Side-chain replacements in an antibody Fv designed against excisionase

The target was a bacterial excisionase: MTTERWASVEDVARHLGVAKDSVYRWIETRSLPAHKIRRLWKFQLSEVDEWVRAGGADAHDGAAKGGPR

The starting Fv, numbered sequentially along each chain, was: VH: EVQLLESGGGVVQPGGSLRLSCAASGFTYDLLFSNWVRQAPGRGLEWVSAIFANGEDIYYADSVKGRFTISRDNSKNTLYLQMNSLRAEDTAVYYCAKDGYGPDDPDGVEHIDYWGQGTLVTVSS VL: DIVMTQSPLSLPVTPGEPASISCRSSQSLVFFDGLNALDWYLQKPGQSPQLLIYLVSNRASGVPDRFSGSGSGTDFTLKISRVEAEDVGVYYCMQEVDDTLTFGQGTRLEIK

Predicted starting complex, target first:
Amino acid sequence: MTTERWASVEDVARHLGVAKDSVYRWIETRSLPAHKIRRLWKFQLSEVDEWVRAGGADAHDGAAKGGPR
Amino acid sequence: EVQLLESGGGVVQPGGSLRLSCAASGFTYDLLFSNWVRQAPGRGLEWVSAIFANGEDIYYADSVKGRFTISRDNSKNTLYLQMNSLRAEDTAVYYCAKDGYGPDDPDGVEHIDYWGQGTLVTVSS
Amino acid sequence: DIVMTQSPLSLPVTPGEPASISCRSSQSLVFFDGLNALDWYLQKPGQSPQLLIYLVSNRASGVPDRFSGSGSGTDFTLKISRVEAEDVGVYYCMQEVDDTLTFGQGTRLEIK
Repeated sequence: MTTERWASVEDVARHLGVAKDSVYRWIETRSLPAHKIRRLWKFQLSEVDEWVRAGGADAHDGAAKGGPR
Repeated sequence: EVQLLESGGGVVQPGGSLRLSCAASGFTYDLLFSNWVRQAPGRGLEWVSAIFANGEDIYYADSVKGRFTISRDNSKNTLYLQMNSLRAEDTAVYYCAKDGYGPDDPDGVEHIDYWGQGTLVTVSS
Repeated sequence: DIVMTQSPLSLPVTPGEPASISCRSSQSLVFFDGLNALDWYLQKPGQSPQLLIYLVSNRASGVPDRFSGSGSGTDFTLKISRVEAEDVGVYYCMQEVDDTLTFGQGTRLEIK
């Protein structure tokens, strides 16, 4: 049984099919699960997948949203 | 484009205090460290302090611990350095510096990437 | 603190010739996943410092390919394959493996 390795920003970008800029932005705007080690972001792809399944990637960046739905 | 503008430098006596400010604008990402780096006349660079965007992860060089306090006000996009118990050896140009991500960096490591023009602090009798 | 030691401290170079600057750390700069947390900065006369190389060998935006970095662990090198007049200034290595950051003493590159 292999322990899940830590993923980089590039790994997450490739996994989600988006640019690295989207990954950085989504940490801030969509609560993409991320772990900060000093000046380095690291990820667990299992957490990223759970976030996707919960609709995190479909959320808007906070632009143009009206009030509560 | 990222812009950083320091202010608050001046001449002060030993034992005195000064507060430096750095107005920041144009950054794409907020979840990054902000830093103070100083350079004594004719000398090299010395990192002084850093604070993460959350306002809670704060680090100081040993030479300034207990005397300097870094802080930020996110509503004003402003970084501060409160300098107390100033000494002659604190005389320097103080740079505000903000981290960024390198182009094509696969790992997403922050690096000090943006620098202001600096503000001079002179500690003299 | 991690001590960063540069050599030489003064580097006069004939234009068009190569230059090499050494940086040694008092402790390993190997960080998470084998990354070496060593960056290079250039301060041109009368200017603020600017990022030149990050994580040993990666050029910052707009940095020409005549600049290259190498090394691992405690020993690092910045090379300029052909020095130009615009390369004059003071070069600093910096470690970011730790909570506190430390710069080398600087290497002043000048045209002779």

All structures, and all judgments of whether binding rose, fell or held, were computed rather than measured.

Replacing heavy-chain Phe33 with Tyr was predicted to raise binding. Both rings lay against target Arg39, and the added hydroxyl formed no evident hydrogen bond, so the contacts did not explain the gain. This design became the template.

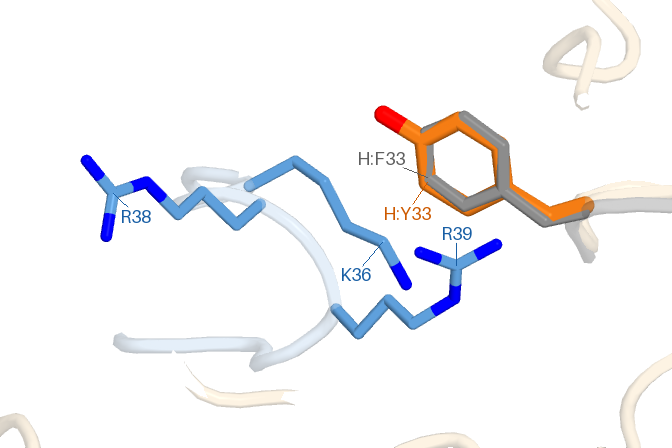
Heavy-chain Phe33 to Tyr with target Lys36, Arg38 and Arg39 (old side chain gray, new orange, target blue). Each close-up shows one of several predicted models, with close polar atoms joined by dashes; the discussion ignores those that don't recur across predictions.

Heavy-chain Ala53 to Ser with Gly108 to Leu had a strongly unfavorable predicted effect. Ala53 had made no stable contact, while Gly108, in CDR-H3, had grazed target Val9, Tyr24 and Arg39 through Trp41. The altered Fv could not be placed reliably, leaving the cause unresolved.

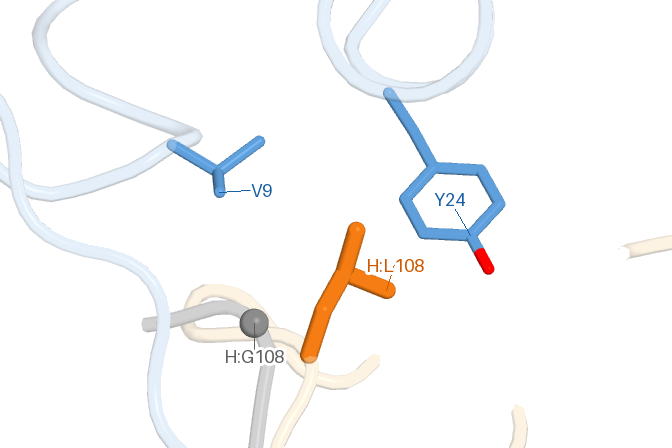
Heavy-chain Gly108 to Leu with target Val9 and Tyr24.

With heavy-chain Asp30 to Asn and Gly108 to Leu, the modelled interaction weakened sharply. Leu108 packed against target Val9, Tyr24 and Trp41, but Asn30 lost the backbone hydrogen bond to target Glu28, and heavy-chain Asp105 lost its bond to target Lys20. The bulkier leucine may have displaced the loop.

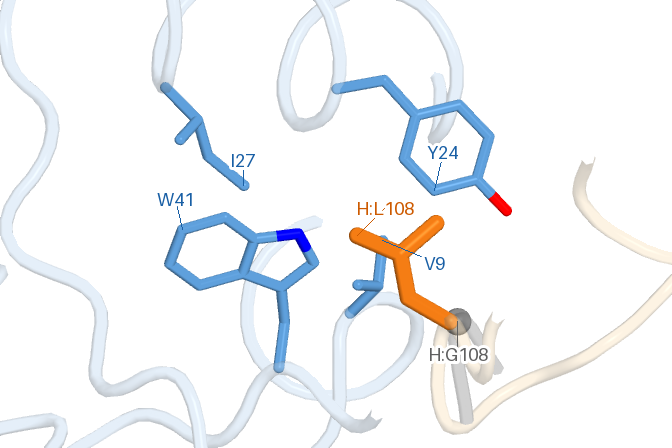
Heavy-chain Gly108 to Leu with target Val9, Tyr24, Ile27 and Trp41.

After heavy-chain Asp30 to Ser and Tyr101 to Pro, predicted affinity fell below the template's. Ser30 hydrogen-bonded to target Glu28 without the former charge repulsion. Pro101, however, kept only the packing on target Tyr24, giving up the tyrosine's packing and hydrogen bond with target Trp41. Heavy-chain Pro106 also left target Glu10, suggesting a wider disturbance of CDR-H3.

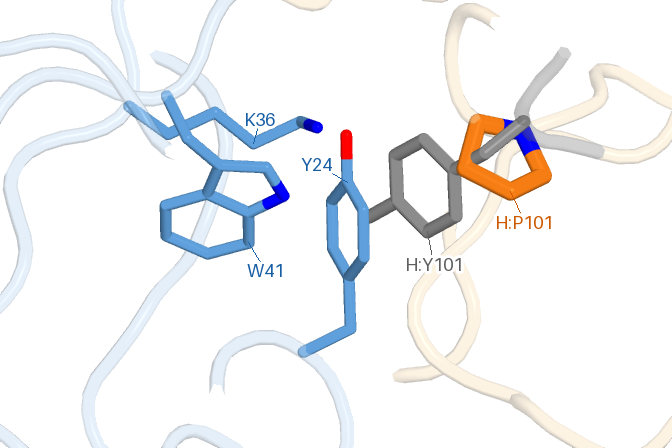
Heavy-chain Tyr101 to Pro with target Tyr24, Lys36 and Trp41.

Introducing heavy-chain Leu31 to Asn and Gly102 to His lowered computed binding. The polar Asn31 stayed against target Glu28 but lost the leucine's hydrophobic contact with target Ile27. Position 102 had no lasting contact in either form, yet neighboring Tyr101 separated from target Trp41. Either replacement could have been responsible.

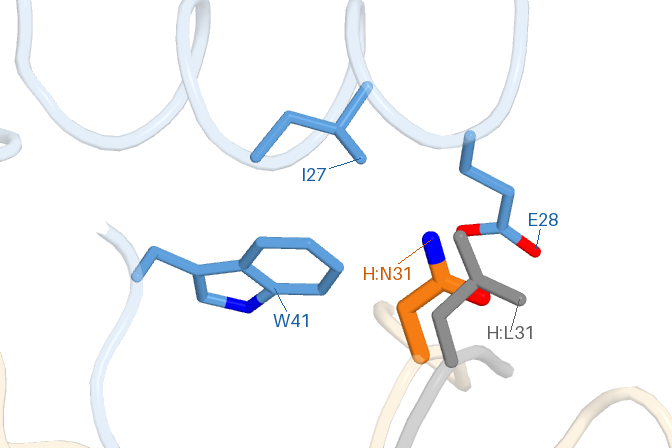
Heavy-chain Leu31 to Asn with target Ile27, Glu28 and Trp41.

The predicted effect of heavy-chain Tyr29 to Trp with Phe52 to Val was unfavorable. Tyr29 had hydrogen-bonded to target Asp21 and packed against Asp21, Tyr24 and Arg25, while Phe52 had rested on target Lys36 and Trp41. Neither new residue held a contact. Tryptophan lacks the hydroxyl, and valine was probably too short.

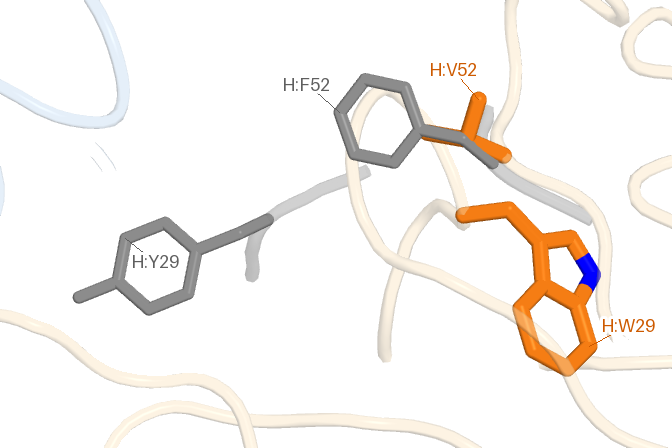
Heavy-chain Tyr29 to Trp and Phe52 to Val, with the old binder laid onto the new pose.

When heavy-chain Asp105 to His and light-chain Glu96 to Asp were applied, modelled binding weakened. His105 kept the backbone hydrogen bond to target Lys20, and Asp96 formed salt bridges with target Arg38 and Arg39, where the glutamate had scarcely reached Arg39. However, heavy-chain Tyr29 lost its bond to target Asp21, and heavy-chain Phe52 and Tyr101 lost interactions with target Trp41. The new charge pairs apparently did not compensate.

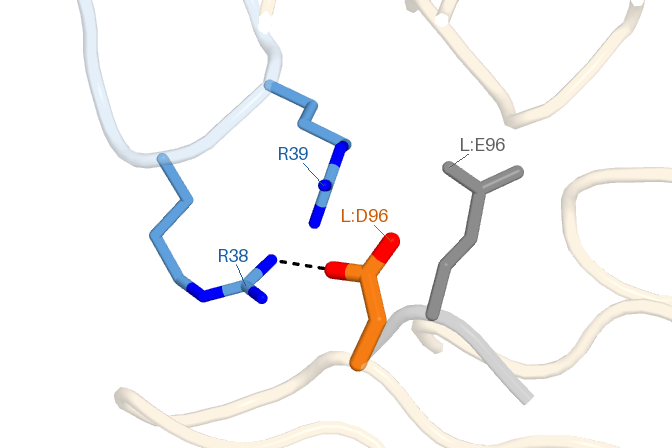
Light-chain Glu96 to Asp with target Arg38 and Arg39.

Heavy-chain Asp30 to Asn with Pro106 to Asp gave a predicted gain in affinity. The neutral Asn30 removed a repulsion with target Glu28 and added packing and hydrogen bonding to it. Asp106 kept the proline's backbone bonds to target Ser8 and Glu10 and formed a salt bridge with target Lys20, although its charge lay near Glu10. Heavy-chain Asp105 also gained a hydrogen bond to target Tyr24, and heavy-chain Gly108 paired with the backbone of target Trp41. Both replacements entered the template.

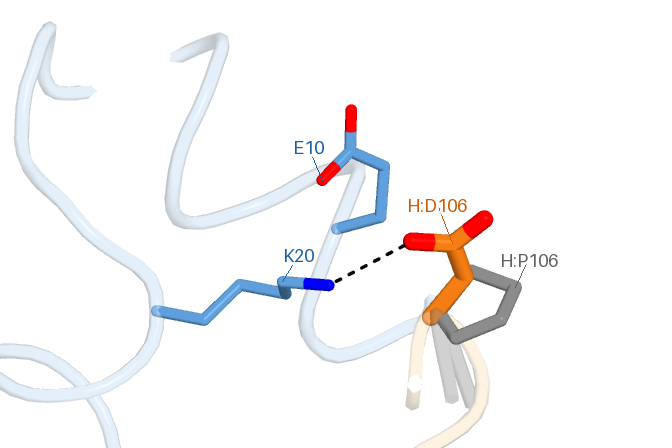
Heavy-chain Pro106 to Asp with target Glu10 and Lys20.

Introducing heavy-chain Asp105 to Glu reduced predicted binding. The aspartate had bonded to target Lys20 and Tyr24, whereas the glutamate kept only a backbone bond with Tyr24, and heavy-chain Phe52 came off target Trp41. Since the charge was unchanged, the extra length probably fitted poorly.

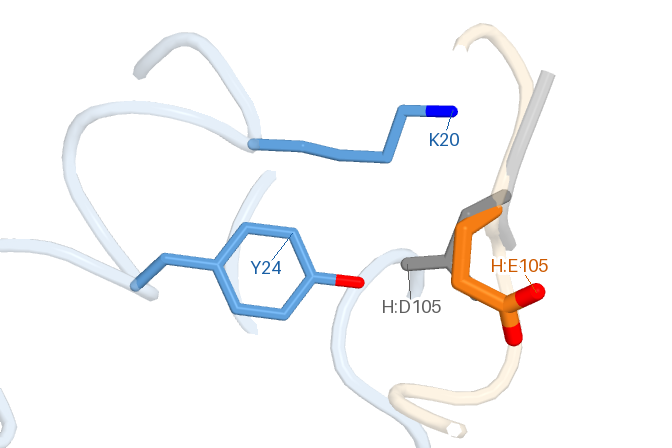
Heavy-chain Asp105 to Glu with target Lys20 and Tyr24.

Heavy-chain Tyr33 to Phe with Asp106 to Pro had an unfavorable computed effect. Phe33 still lay against target Arg39. With proline restored, the salt bridge to target Lys20 disappeared, as did the bonds from heavy-chain Asp105 and Gly108 to target Tyr24 and Trp41. Asn30 was still present, suggesting that those loop bonds depended on position 106.

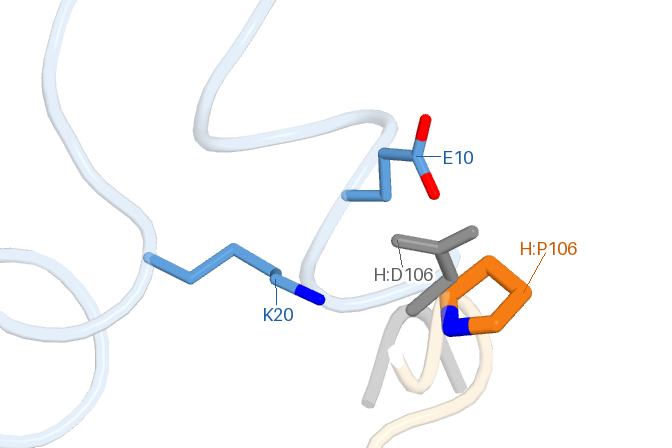
Heavy-chain Asp106 to Pro with target Glu10 and Lys20.

With heavy-chain Tyr29 to Pro and Glu110 to Asp, the modelled interaction weakened greatly. Asp110 preserved the salt bridge to target Lys36 and the contacts with target Arg39, and added a hydrogen bond to target Trp41. Pro29 abandoned target Asp21, Tyr24 and Arg25, making it the likelier cause, though heavy-chain Phe52 and Tyr101 also lost interactions with Trp41.

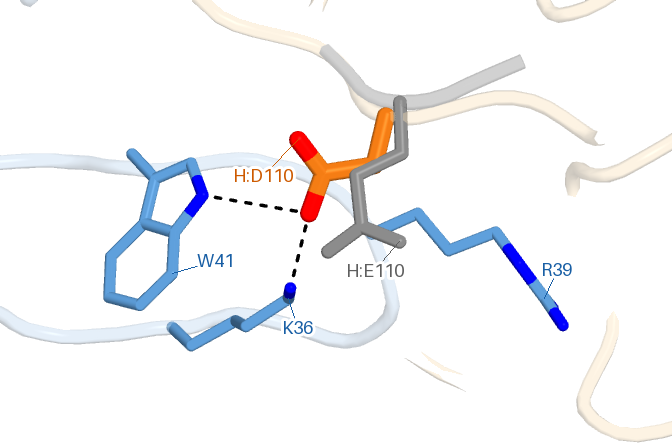
Heavy-chain Glu110 to Asp with target Lys36, Arg39 and Trp41.

After heavy-chain Asp99 to Gly and Tyr101 to Ser, the binder showed a large loss in predicted affinity. Glycine removed a salt bridge to target Arg39, and the small serine only brushed target Tyr24, where the tyrosine had engaged both Tyr24 and Trp41. Heavy-chain Tyr29 also withdrew from target Asp21 and Arg25.

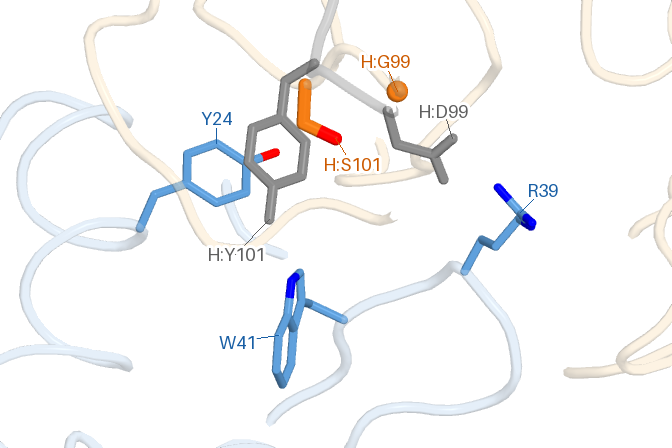
Heavy-chain Asp99 to Gly and Tyr101 to Ser with target Tyr24, Arg39 and Trp41.

Introducing heavy-chain Asp106 to Asn left predicted binding about the same. The backbone bonds persisted, a hydrogen bond replaced the salt bridge to target Lys20, and the repulsion with target Glu10 disappeared. These effects may have cancelled, so a charge seemed unnecessary here. The template kept Asp106.

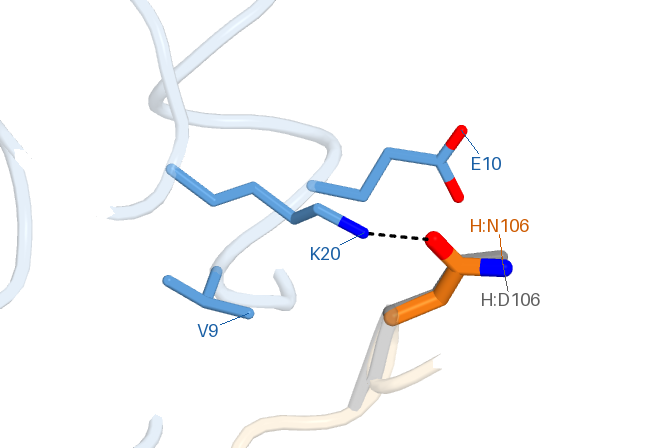
Heavy-chain Asp106 to Asn with target Val9, Glu10 and Lys20.

The computed effect of light-chain Ala37 to Phe with Asp98 to Ser was favorable. Phe37 just reached target Leu40, which the alanine had not, while light-chain Phe31 stopped packing there. Ser98, like the aspartate, only grazed target Arg38. These marginal contacts did not account for the gain, and both replacements were carried forward.

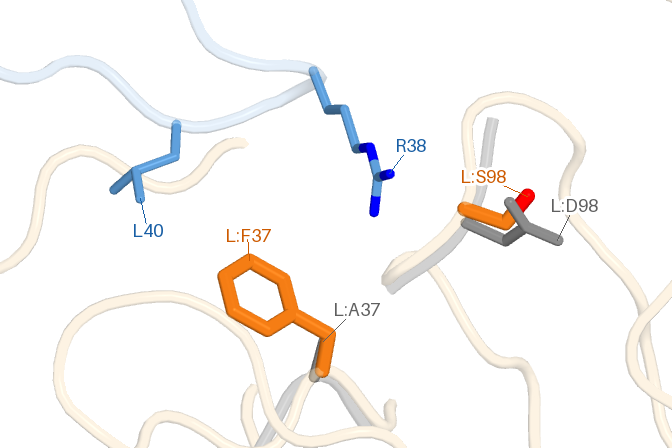
Light-chain Ala37 to Phe and Asp98 to Ser with target Arg38 and Leu40.

When heavy-chain Gly108 to Leu was applied alone, modelled binding weakened. Leucine kept the backbone bond to target Trp41 and packed against target Val9, Tyr24 and Trp41. However, heavy-chain Asp105 lost its bond to Tyr24, and heavy-chain Tyr29 stopped packing on target Asp21. As in the earlier pairings, the side chain may have crowded its surroundings.

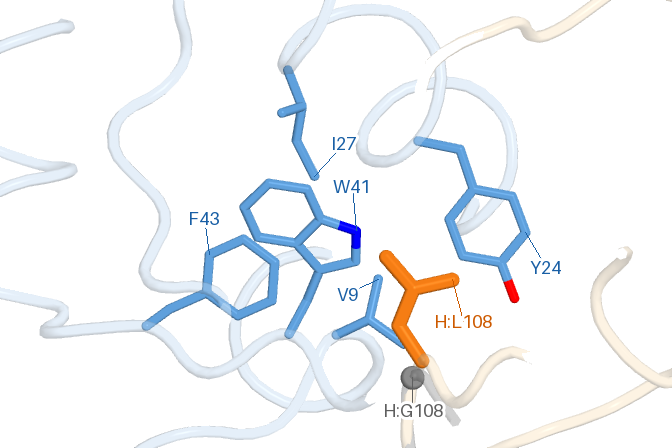
Heavy-chain Gly108 to Leu with target Val9, Tyr24, Ile27, Trp41 and Phe43.

The best design carried heavy-chain Asn30, Tyr33 and Asp106 and light-chain Phe37 and Ser98. It was predicted to bind far better than the starting Fv, with moderate confidence in the interface: VH: EVQLLESGGGVVQPGGSLRLSCAASGFTYNLLYSNWVRQAPGRGLEWVSAIFANGEDIYYADSVKGRFTISRDNSKNTLYLQMNSLRAEDTAVYYCAKDGYGPDDDDGVEHIDYWGQGTLVTVSS VL: DIVMTQSPLSLPVTPGEPASISCRSSQSLVFFDGLNFLDWYLQKPGQSPQLLIYLVSNRASGVPDRFSGSGSGTDFTLKISRVEAEDVGVYYCMQEVSDTLTFGQGTRLEIK

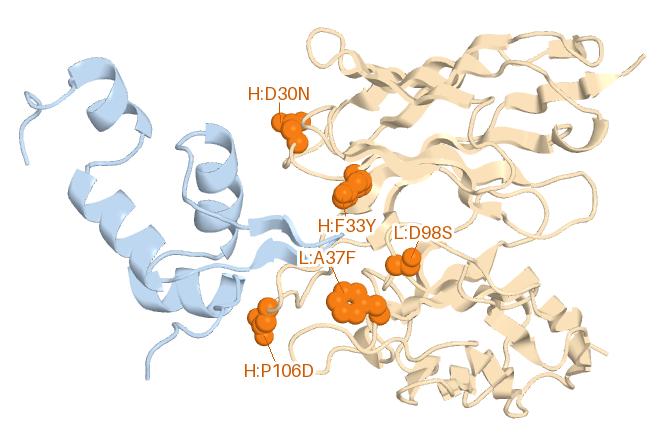
The final complex, with the target pale blue, the binder pale orange and changed side chains as orange spheres.

Overall, the predictions favored heavy-chain aromatics against target Asp21, Tyr24, Trp41 and Arg39: Tyr29, Tyr101, Phe52 and Tyr33. Beside target Ile27 and Glu28, they favored hydrophobic heavy-chain Leu31 and neutral Asn30. Acids met the target's basic strand and loop, with heavy-chain Asp99 at Arg39, heavy-chain Glu110 at Lys36 and light-chain Asp33 at Lys42. Light-chain Phe31 and Phe32 packed around target Ile37, although neither they nor Asp33 were varied. In CDR-H3, the preference was for Asp105, Asp or Asn at 106 toward target Lys20, and Gly108. The predictions argued against leucine at heavy-chain 108, a longer acid at 105, and designs that gave up the rings at 29, 52 or 101. Several of these supporting residues were replaced only in pairs, so their individual importance remained an inference.